Designing a minibinder against an Htaa domain-containing protein from Dietzia

The target was an Htaa domain-containing protein from Dietzia, represented by this sequence: MGLSALAVPATAGAADLDCAPSEATYEVTGGSIKWGFKQSFRNYFYGFAHGTHTFDGVSFEGTDNATDGKYVWPVTAGTVDGPGSATASGEGSVNFNAHGGVLNTTISNPTVEIDGTAGVLKLDWEGNEFTTDEDAEPVKIGGEQVVAATFALPAASDFHAPGQITVTSPASVIGENFVPAFNNYPSGSALDPVTLVLDITATCEAAPGGDDGGDDDDDQGTSPEGIFGSLGTLFGSLGA

The starting design was a minibinder of 69 residues: MTEKERRELEREIRRLEIRQGIASVEFDAAEEKLPGDGPAYEELQRKKKRVFEEGLKKLEELREKLKKQ

Computed backbone of the complex, before any changes:
């Protein structure tokens, strides 16, 4: 019988939906965006430069100069844009200060956009323009929602599932307009992996015309939903 | 110390700070061109450690001189 199409759960913790995944409404209710920028930078910054950081709404996981270190922003907004596509925004800032304020960079308010296997990390940043002129006055530079990193996932994720999903990229690649934010790491430089954690709830719309609990085949996408719901609430979009 | 000496010390500190930033990027670029282990990688790590430790020590010395007034 054609019901085998709905029998493959994506994860052990996935909740059963009362409708086809394509028919549910998905809401992002929380999560986190995690990124360490570049491990070798953090090793230099904390280890050699005696750099200091200041957090506002940001936490840290792992060891500050090690490969497992990452800054963590809570997700405060997001959307499921399709089965393989999601957008999430975090709030908060990290300031990096070293060399008596010569390095003085703030990154804030990251946005992760995932479409299939492609991903982008955007954020706001402000810092001092790099110069070799020791007599120059600092020049402030920055931008809003600049592409800080791009990444490729080994496989597309399935965001059409309720519960928590974690997506972790391989190494990311520095965005061209983010190069000046730290030590002018050139275009194409590898950066740390990006991790997105999303909490997703799914809601199936109540069937028009009420509940036909006495008809076992009603949920197979046949008749009773059409009583007053001429909207085609069945698996029509799913079955095409 | 004189105001001229103070300005010269401040310029020396800033020059060294800039040099450390440049070195950090150059070592990362060199490191990315090597396999993640082996004699060349280990030699690069030793050079990197020496450069940054010597630079930090010099920065500390200069900053202490600046504090004397």
């Amino acid at each position: 019988m054609g019901l085998s199409a709905l029998a493959v759960p994506a994860t052990a913790g996935a909740a059963d939906l009362d409708c086809a995944p394509s028919e549910a409404t998905y809401e992002v209710t929380g999560g986190s965006i995690k990124w360490g920028f570049k491990q070798s930078f953090r090793n230099y910054f904390y280890g050699f430069a005696h750099g200091t950081h200041t957090f506002d709404g940001v936490s840290f996981e792992g060891t500050d100069n090690a490969t497992d270190g990452k800054y963590v922003w809570p997700v405060t907004a997001g959307t499921v844009d399709g089965p393989g596509s999601a957008t999430a925004s975090g709030e908060g800032s990290v300031n990096f200060n070293a060399h008596g304020g010569v390095l003085n960079t703030t990154i804030s308010n990251p946005t992760v956009e995932i479409d299939g296997t492609a991903g982008v990390l955007k954020l706001d940043w402000e810092g001092n323009e790099f110069t070799t002129d020791e007599d120059a006055e600092p020049v402030k530079i920055g931008g809003e929602q600049v592409v800080a990193a791009t990444f490729a996932l080994p496989a597309a994720s399935d965001f059409h599932a309720p519960g928590q999903i974690t997506v972790t990229s391989p190494a990311s690649v520095i965005g061209e307009n983010f190069v000046p934010a730290f030590n002018n790491y050139p275009s194409g430089s590898a950066l740390d992996p990006v991790t997105l954690v999303l909490d997703i709830t799914a809601t199936c719309e109540a069937a028009p015309g009420g509940d036909d609990g006495g008809d076992d085949d009603d949920d197979q996408g046949t008749s009773p939903e059409g009583i007053f719901g001429s909207l085609g609430t069945l698996f029509g979009s799913l079955g095409a | 110390m004189t105001e001229k000496e103070r300005r010269e010390l401040e310029r020396e500190i800033r020059r060294l700070e800039i040099r450390q930033g440049i070195a950090s990027v150059e070592f990362d670029a060199a490191e990315e061109k090597l396999p993640g282990d082996g004699p060349a990688y280990e030699e690069l790590q030793r050079k990197k450690k020496r450069v940054f430790e010597e630079g930090l020590k010099k920065l500390e010395e200069l900053r202490e001189k600046l504090k004397k007034q």

At the site, the binder's first helix ran from the target's acidic Glu134 and Asp135, past His99, to Ser40 and Lys38. Its second helix met the target's Tyr44, Phe48 and His50. All structures and binding effects described here were computed, and none were measured. Each design was built on the best one so far, which we will call the reference, and compared with it.

1. We begin with E17Y+V25M, in the first helix, where Glu17 had rested against the target's His99 and Val25 against its Asn183. With both substitutions in place, the binder was predicted to underperform the reference. It could not be placed on the target with confidence, so there were no contacts to explain the loss.

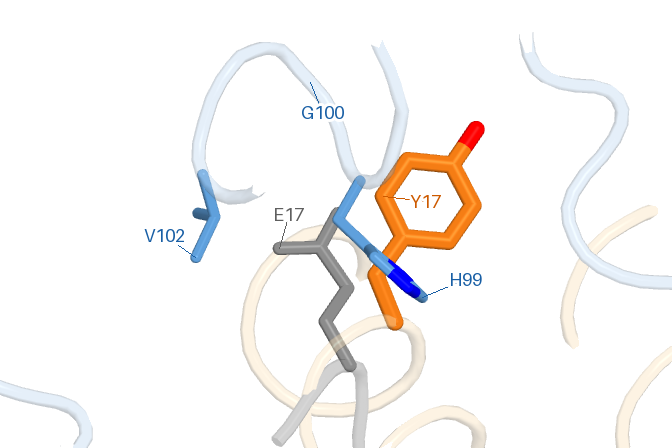
E17Y is shown with the old side chain in gray, the new one in orange, and the target's His99, Gly100 and Val102 in blue. These views use one predicted model apiece and draw its polar contacts as dashes; the description keeps to bonds found in a majority of the models.

2. E17L alone replaced the same glutamate, the neighbor of the target's His99. The complex was expected to form less readily, and again its geometry was uncertain. Both designs that removed Glu17 had fared worse, suggesting that an acidic side chain suited the histidine better than a hydrophobic one.

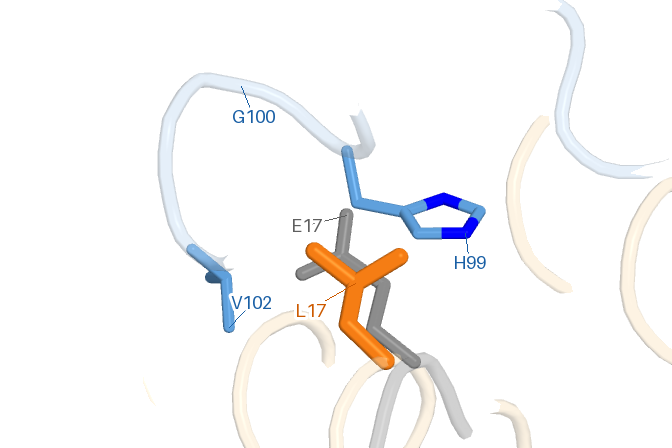
E17L is shown with the target's His99, Gly100 and Val102.

3. I18M changed a first-helix isoleucine that had lain against the target's Thr132 and Glu134. The result for predicted binding was a large gain, and this design became the reference. Met18 reached the target's His99 and Val102, and the binder shifted. Its Arg14 now met the target's His99, while Glu17 hydrogen-bonded to that histidine and touched the target's Ala49. Some packing against the target's Tyr44 and Tyr185 was lost. Methionine's flexible, unbranched chain probably allowed a fit that isoleucine did not.

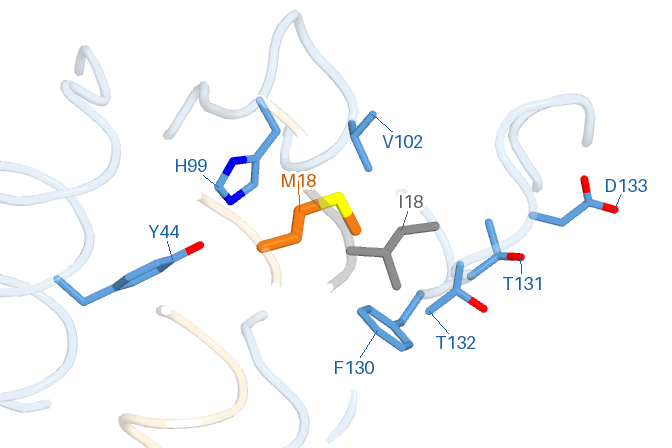
I18M is shown among target residues including His99, Val102, Phe130 and Thr132.

4. S24T added a methyl group to a first-helix serine that had only grazed the target's Ser40, Tyr44 and Tyr185. The sequence containing it was predicted to bind more tightly, and it became the reference. Thr24 settled against Ser40 and Tyr44, so the methyl group likely filled a small gap while the hydroxyl was preserved.

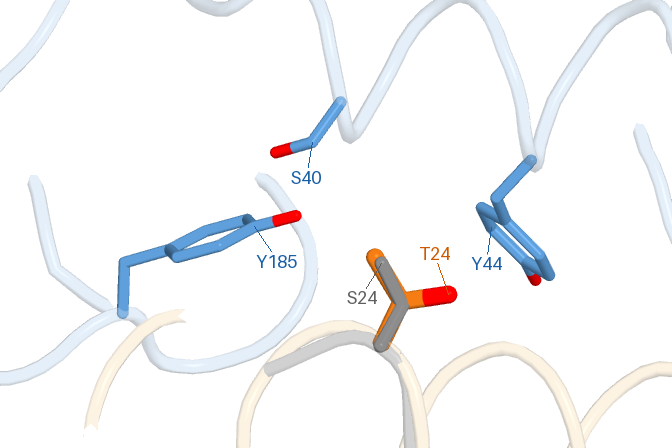
S24T is shown with the target's Ser40, Tyr44 and Tyr185.

5. M18L+E32Y altered the methionine lying against the target's His99 and Val102, along with a first-helix glutamate that formed a salt bridge to its Lys38. With this pair in place, the modelled binder fell far short of the reference. Leu18 retained only His99, and Tyr32 found no lasting partner. Leucine's shorter reach, the bulky tyrosine or the missing charge could each have contributed.

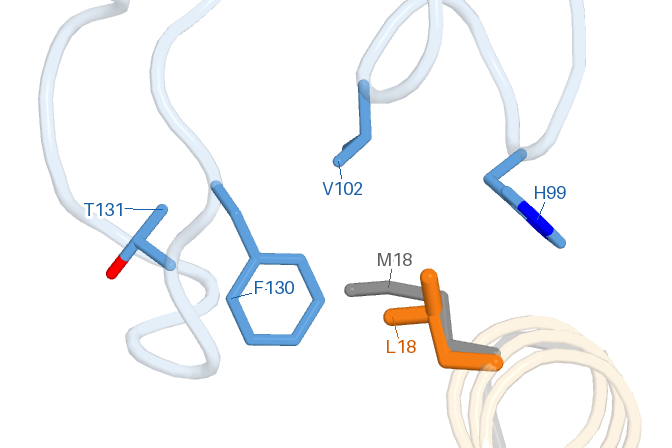
M18L is shown with the target's His99, Val102, Phe130 and Thr131.

6. F52E put an acid in the second helix, where Phe52 had leaned on the target's Phe48. The complex was expected to form about as readily, and the reference stood. Glu52 still touched Phe48, and the binder's Gln20 picked up the target's Tyr44. Apparently glutamate's methylene groups could stand in for the ring.

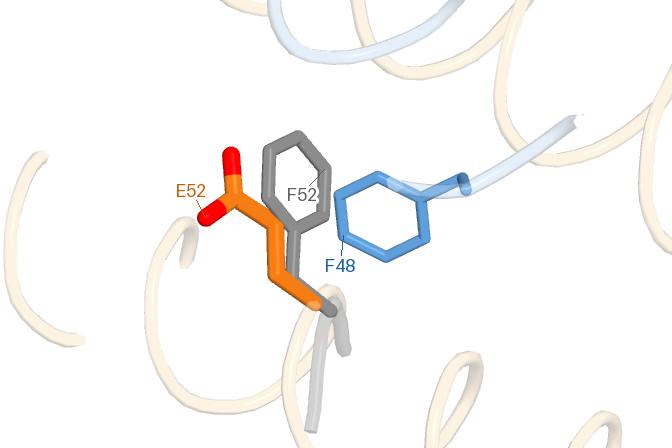
F52E is shown with the target's Phe48.

7. R14I+Q20M made two first-helix positions hydrophobic, where Arg14 had contacted the target's His99 and Gln20 its Phe48. Computed binding showed a gain, and both substitutions were carried forward. Ile14 and Met20 kept those same partners. Meanwhile, Met18 exchanged the target's Val102 for Thr132 and Glu134, and Val25 left the target's Asn183. Nonpolar chains may have covered the histidine and phenylalanine rings better, although neither substitution could be credited alone.

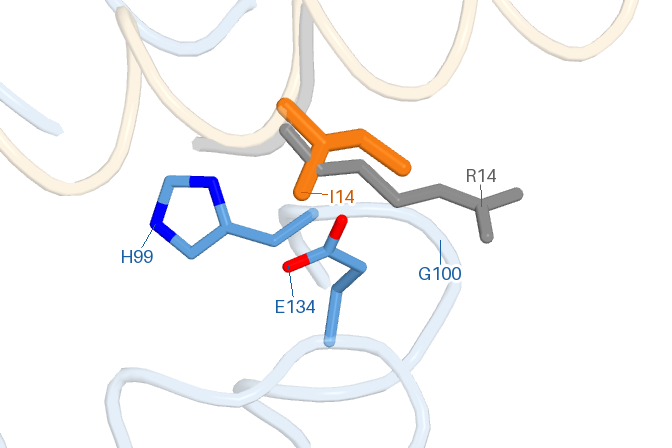
R14I is shown with the target's His99, Gly100 and Glu134.

8. E32M removed the glutamate that paired with the target's Lys38 and, in this reference, hydrogen-bonded to the backbone of its Ala190. This sequence was predicted to bind about as tightly and was not retained. Met32 lay against the target's Gly188. Elsewhere, the binder's Asp28 formed a salt bridge to Lys38, Val25 regained the target's Asn183, and Arg11 lost its bridge to the target's Glu134. These changes may have cancelled out.

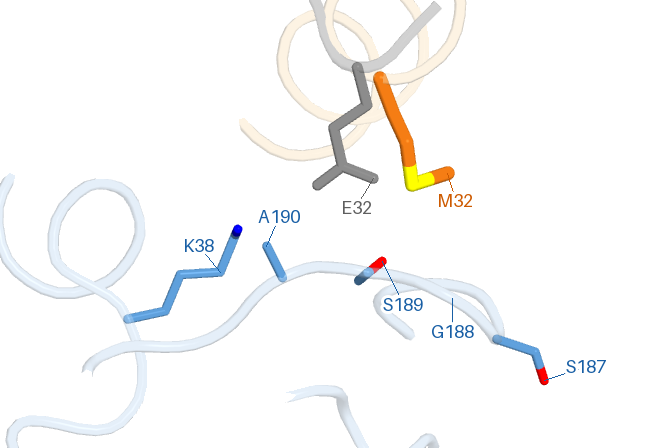
E32M is shown with the target's Lys38 and Ser187 through Ala190.

9. E32Q offered the same target partners, Lys38 and Ala190, a neutral amide in place of the acid. With it in place, the binder was predicted to roughly match the reference, which stayed. Gln32 hydrogen-bonded to the target's backbone at Gly188 and Ala190 and touched its Ser189. Contact with this loop seemed able to replace the salt bridge, and the earlier tyrosine had provided neither.

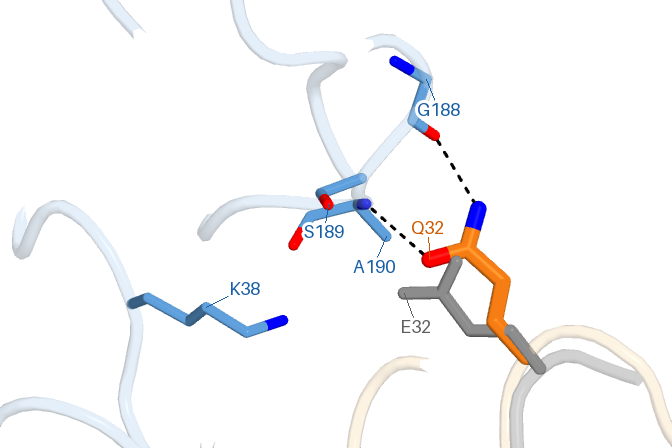
E32Q is shown with the target's Lys38, Gly188, Ser189 and Ala190.

10. F52E+G55T changed two second-helix residues, of which Phe52 had touched the target's Phe48 and Gly55 had no regular partner. The complex was expected to form about as readily, and neither substitution was kept. Both new side chains met Phe48, and the binder's Met20 reached the target's Tyr44. The contacts did not explain why this extra packing brought no benefit.

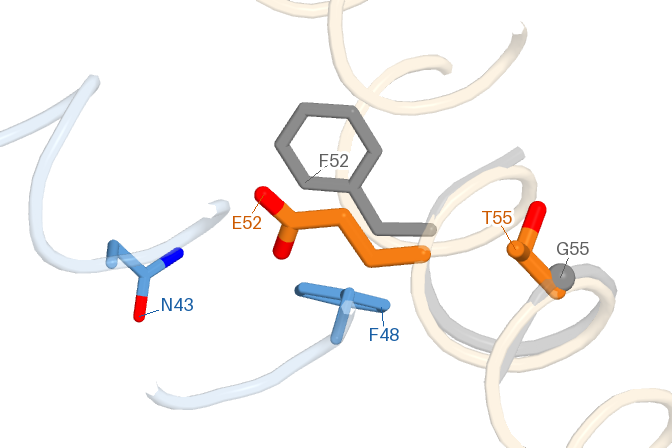
F52E+G55T is shown with the target's Asn43 and Phe48.

11. M18N placed a short polar residue where methionine had spanned the target's His99, Thr132 and Glu134. For predicted binding, the result was a loss relative to the reference. Asn18 hydrogen-bonded to His99 but no longer reached the other two. The hydrogen bond probably could not repay the lost packing and the cost of taking an amide out of water.

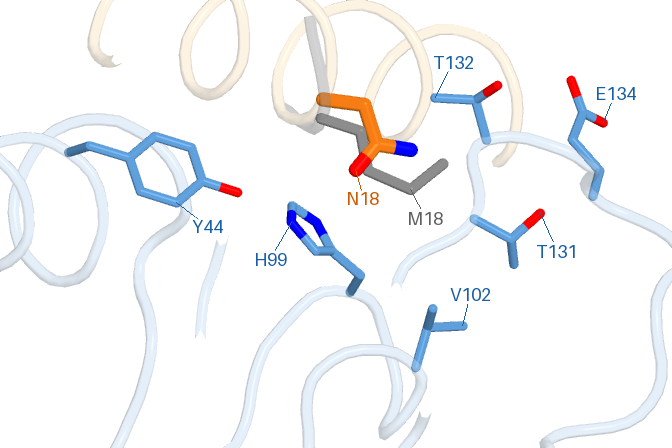
M18N is shown among target residues including His99, Val102, Thr132 and Glu134.

12. L59E introduced a charge in the second helix, where Leu59 had sat against the target's Phe48. The sequence containing it was predicted to bind more loosely. Glu59 hydrogen-bonded to the target's His50 instead, and the binder's Arg63 lost its hydrogen bond to the Phe48 backbone. New contacts from Glu17 and Val25 to the target's Phe48 and Asn183, respectively, apparently did not compensate. Leucine may have both covered the ring and helped position Arg63.

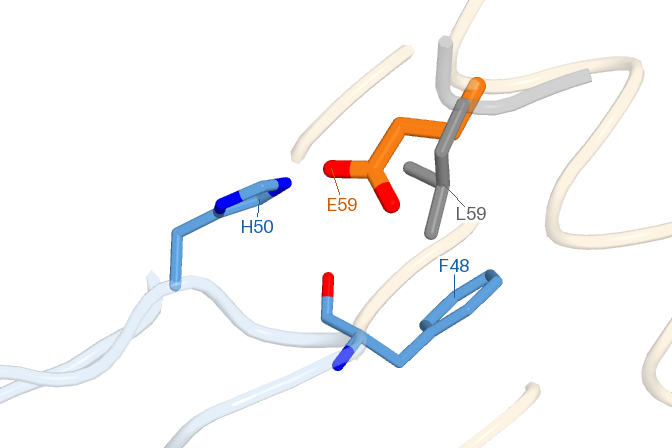
L59E is shown with the target's Phe48 and His50.

13. R11K+Q69N changed a first-helix arginine that formed salt bridges to the target's Glu134 and Asp135, plus the terminal glutamine, which had no stable contact. With both in place, the modelled binder performed about like the reference, which was retained. Lys11 bridged to Asp135 and rested against Glu134, while Asn69 remained unengaged. Keeping the positive charge seemed sufficient.

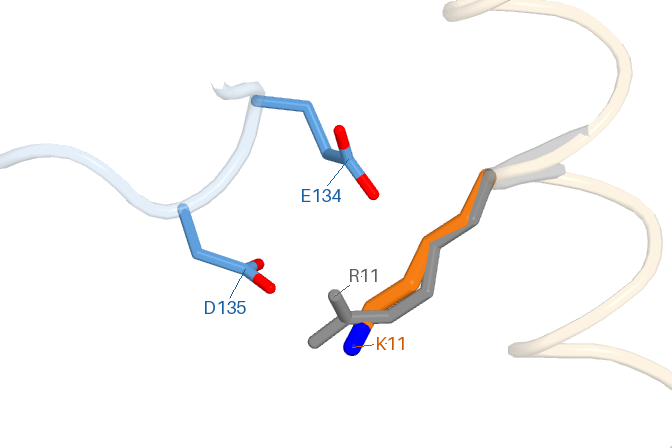
R11K is shown with the target's Glu134 and Asp135.

14. R11K then appeared alone, replacing the arginine paired with the target's Glu134 and Asp135. The complex was expected to form about as readily, and the reference stood. Lys11 made the same contacts as before, which suggested that either basic residue suited this acidic loop and that Q69N had masked nothing.

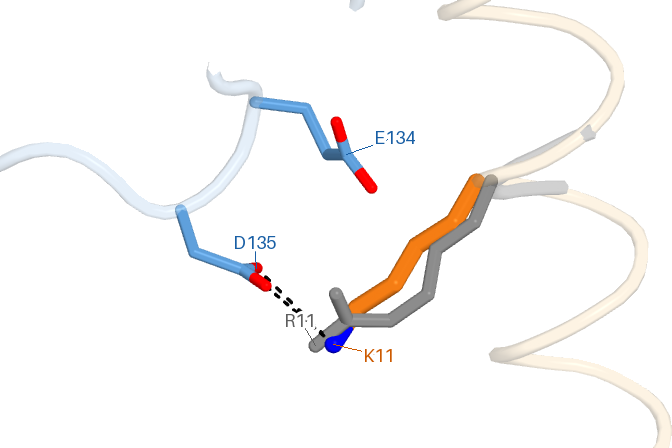
R11K, as a single substitution, is shown with the target's Glu134 and Asp135.

15. I14L+L59A reshaped the side chain at 14, against the target's His99, and shortened the one at 59, against its Phe48. Computed binding showed a large loss relative to the reference. Leu14 still met His99, but Ala59 scarcely reached Phe48. The binder's Arg63 again lost its hydrogen bond to the Phe48 backbone, and Met18 left the target's Glu134, although Val25 regained its Asn183. The parallel with L59E pointed toward position 59, but a contribution from I14L could not be excluded.

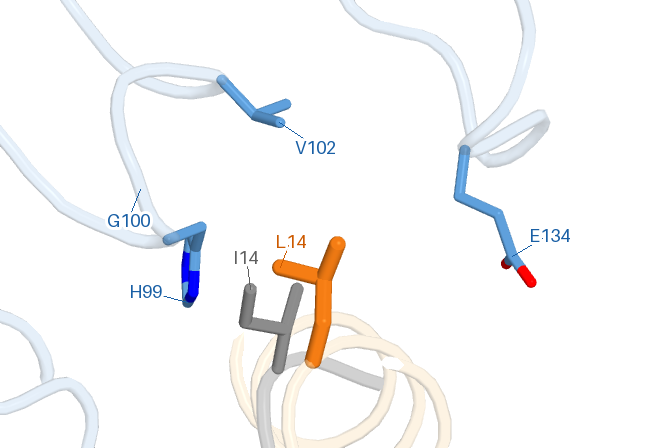
I14L is shown with the target's His99, Gly100, Val102 and Glu134.

The best design overall was design 7, which carried R14I+I18M+Q20M+S24T and was predicted to bind far better than the start, with a confidently modelled interface. Its sequence was: MTEKERRELEREIIRLEMRMGIATVEFDAAEEKLPGDGPAYEELQRKKKRVFEEGLKKLEELREKLKKQ

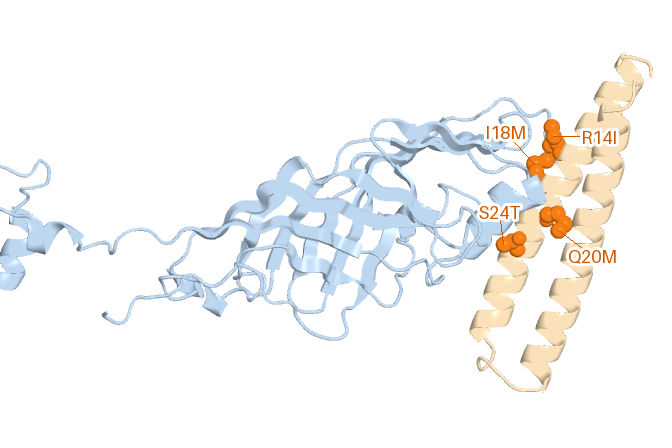
The whole complex is shown with the target in pale blue, the binder in pale orange, and the side chains of R14I+I18M+Q20M+S24T as orange spheres.

So what did this target want from a binder? Around its His99, the predictions favored a long, flexible, nonpolar methionine at binder position 18, beside a hydrogen-bonding glutamate at 17. They favored threonine at 24, against the target's Ser40 and Tyr44, and the hydrophobic pair Ile14 and Met20, tested only together. At the target's Phe48, they favored leucine at 59, with the binder's Arg63 reaching the backbone.

Other binder positions were more forgiving. Position 11 accepted arginine or lysine opposite the acidic loop, 32 accepted glutamate, glutamine or methionine, and 52 did not need a ring. The predictions argued against isoleucine or asparagine at 18, leucine at 17 and glutamate at 59, and against the combinations E17Y+V25M, M18L+E32Y and I14L+L59A. At both 18 and 59, they favored keeping nonpolar packing over trading it for a new hydrogen bond.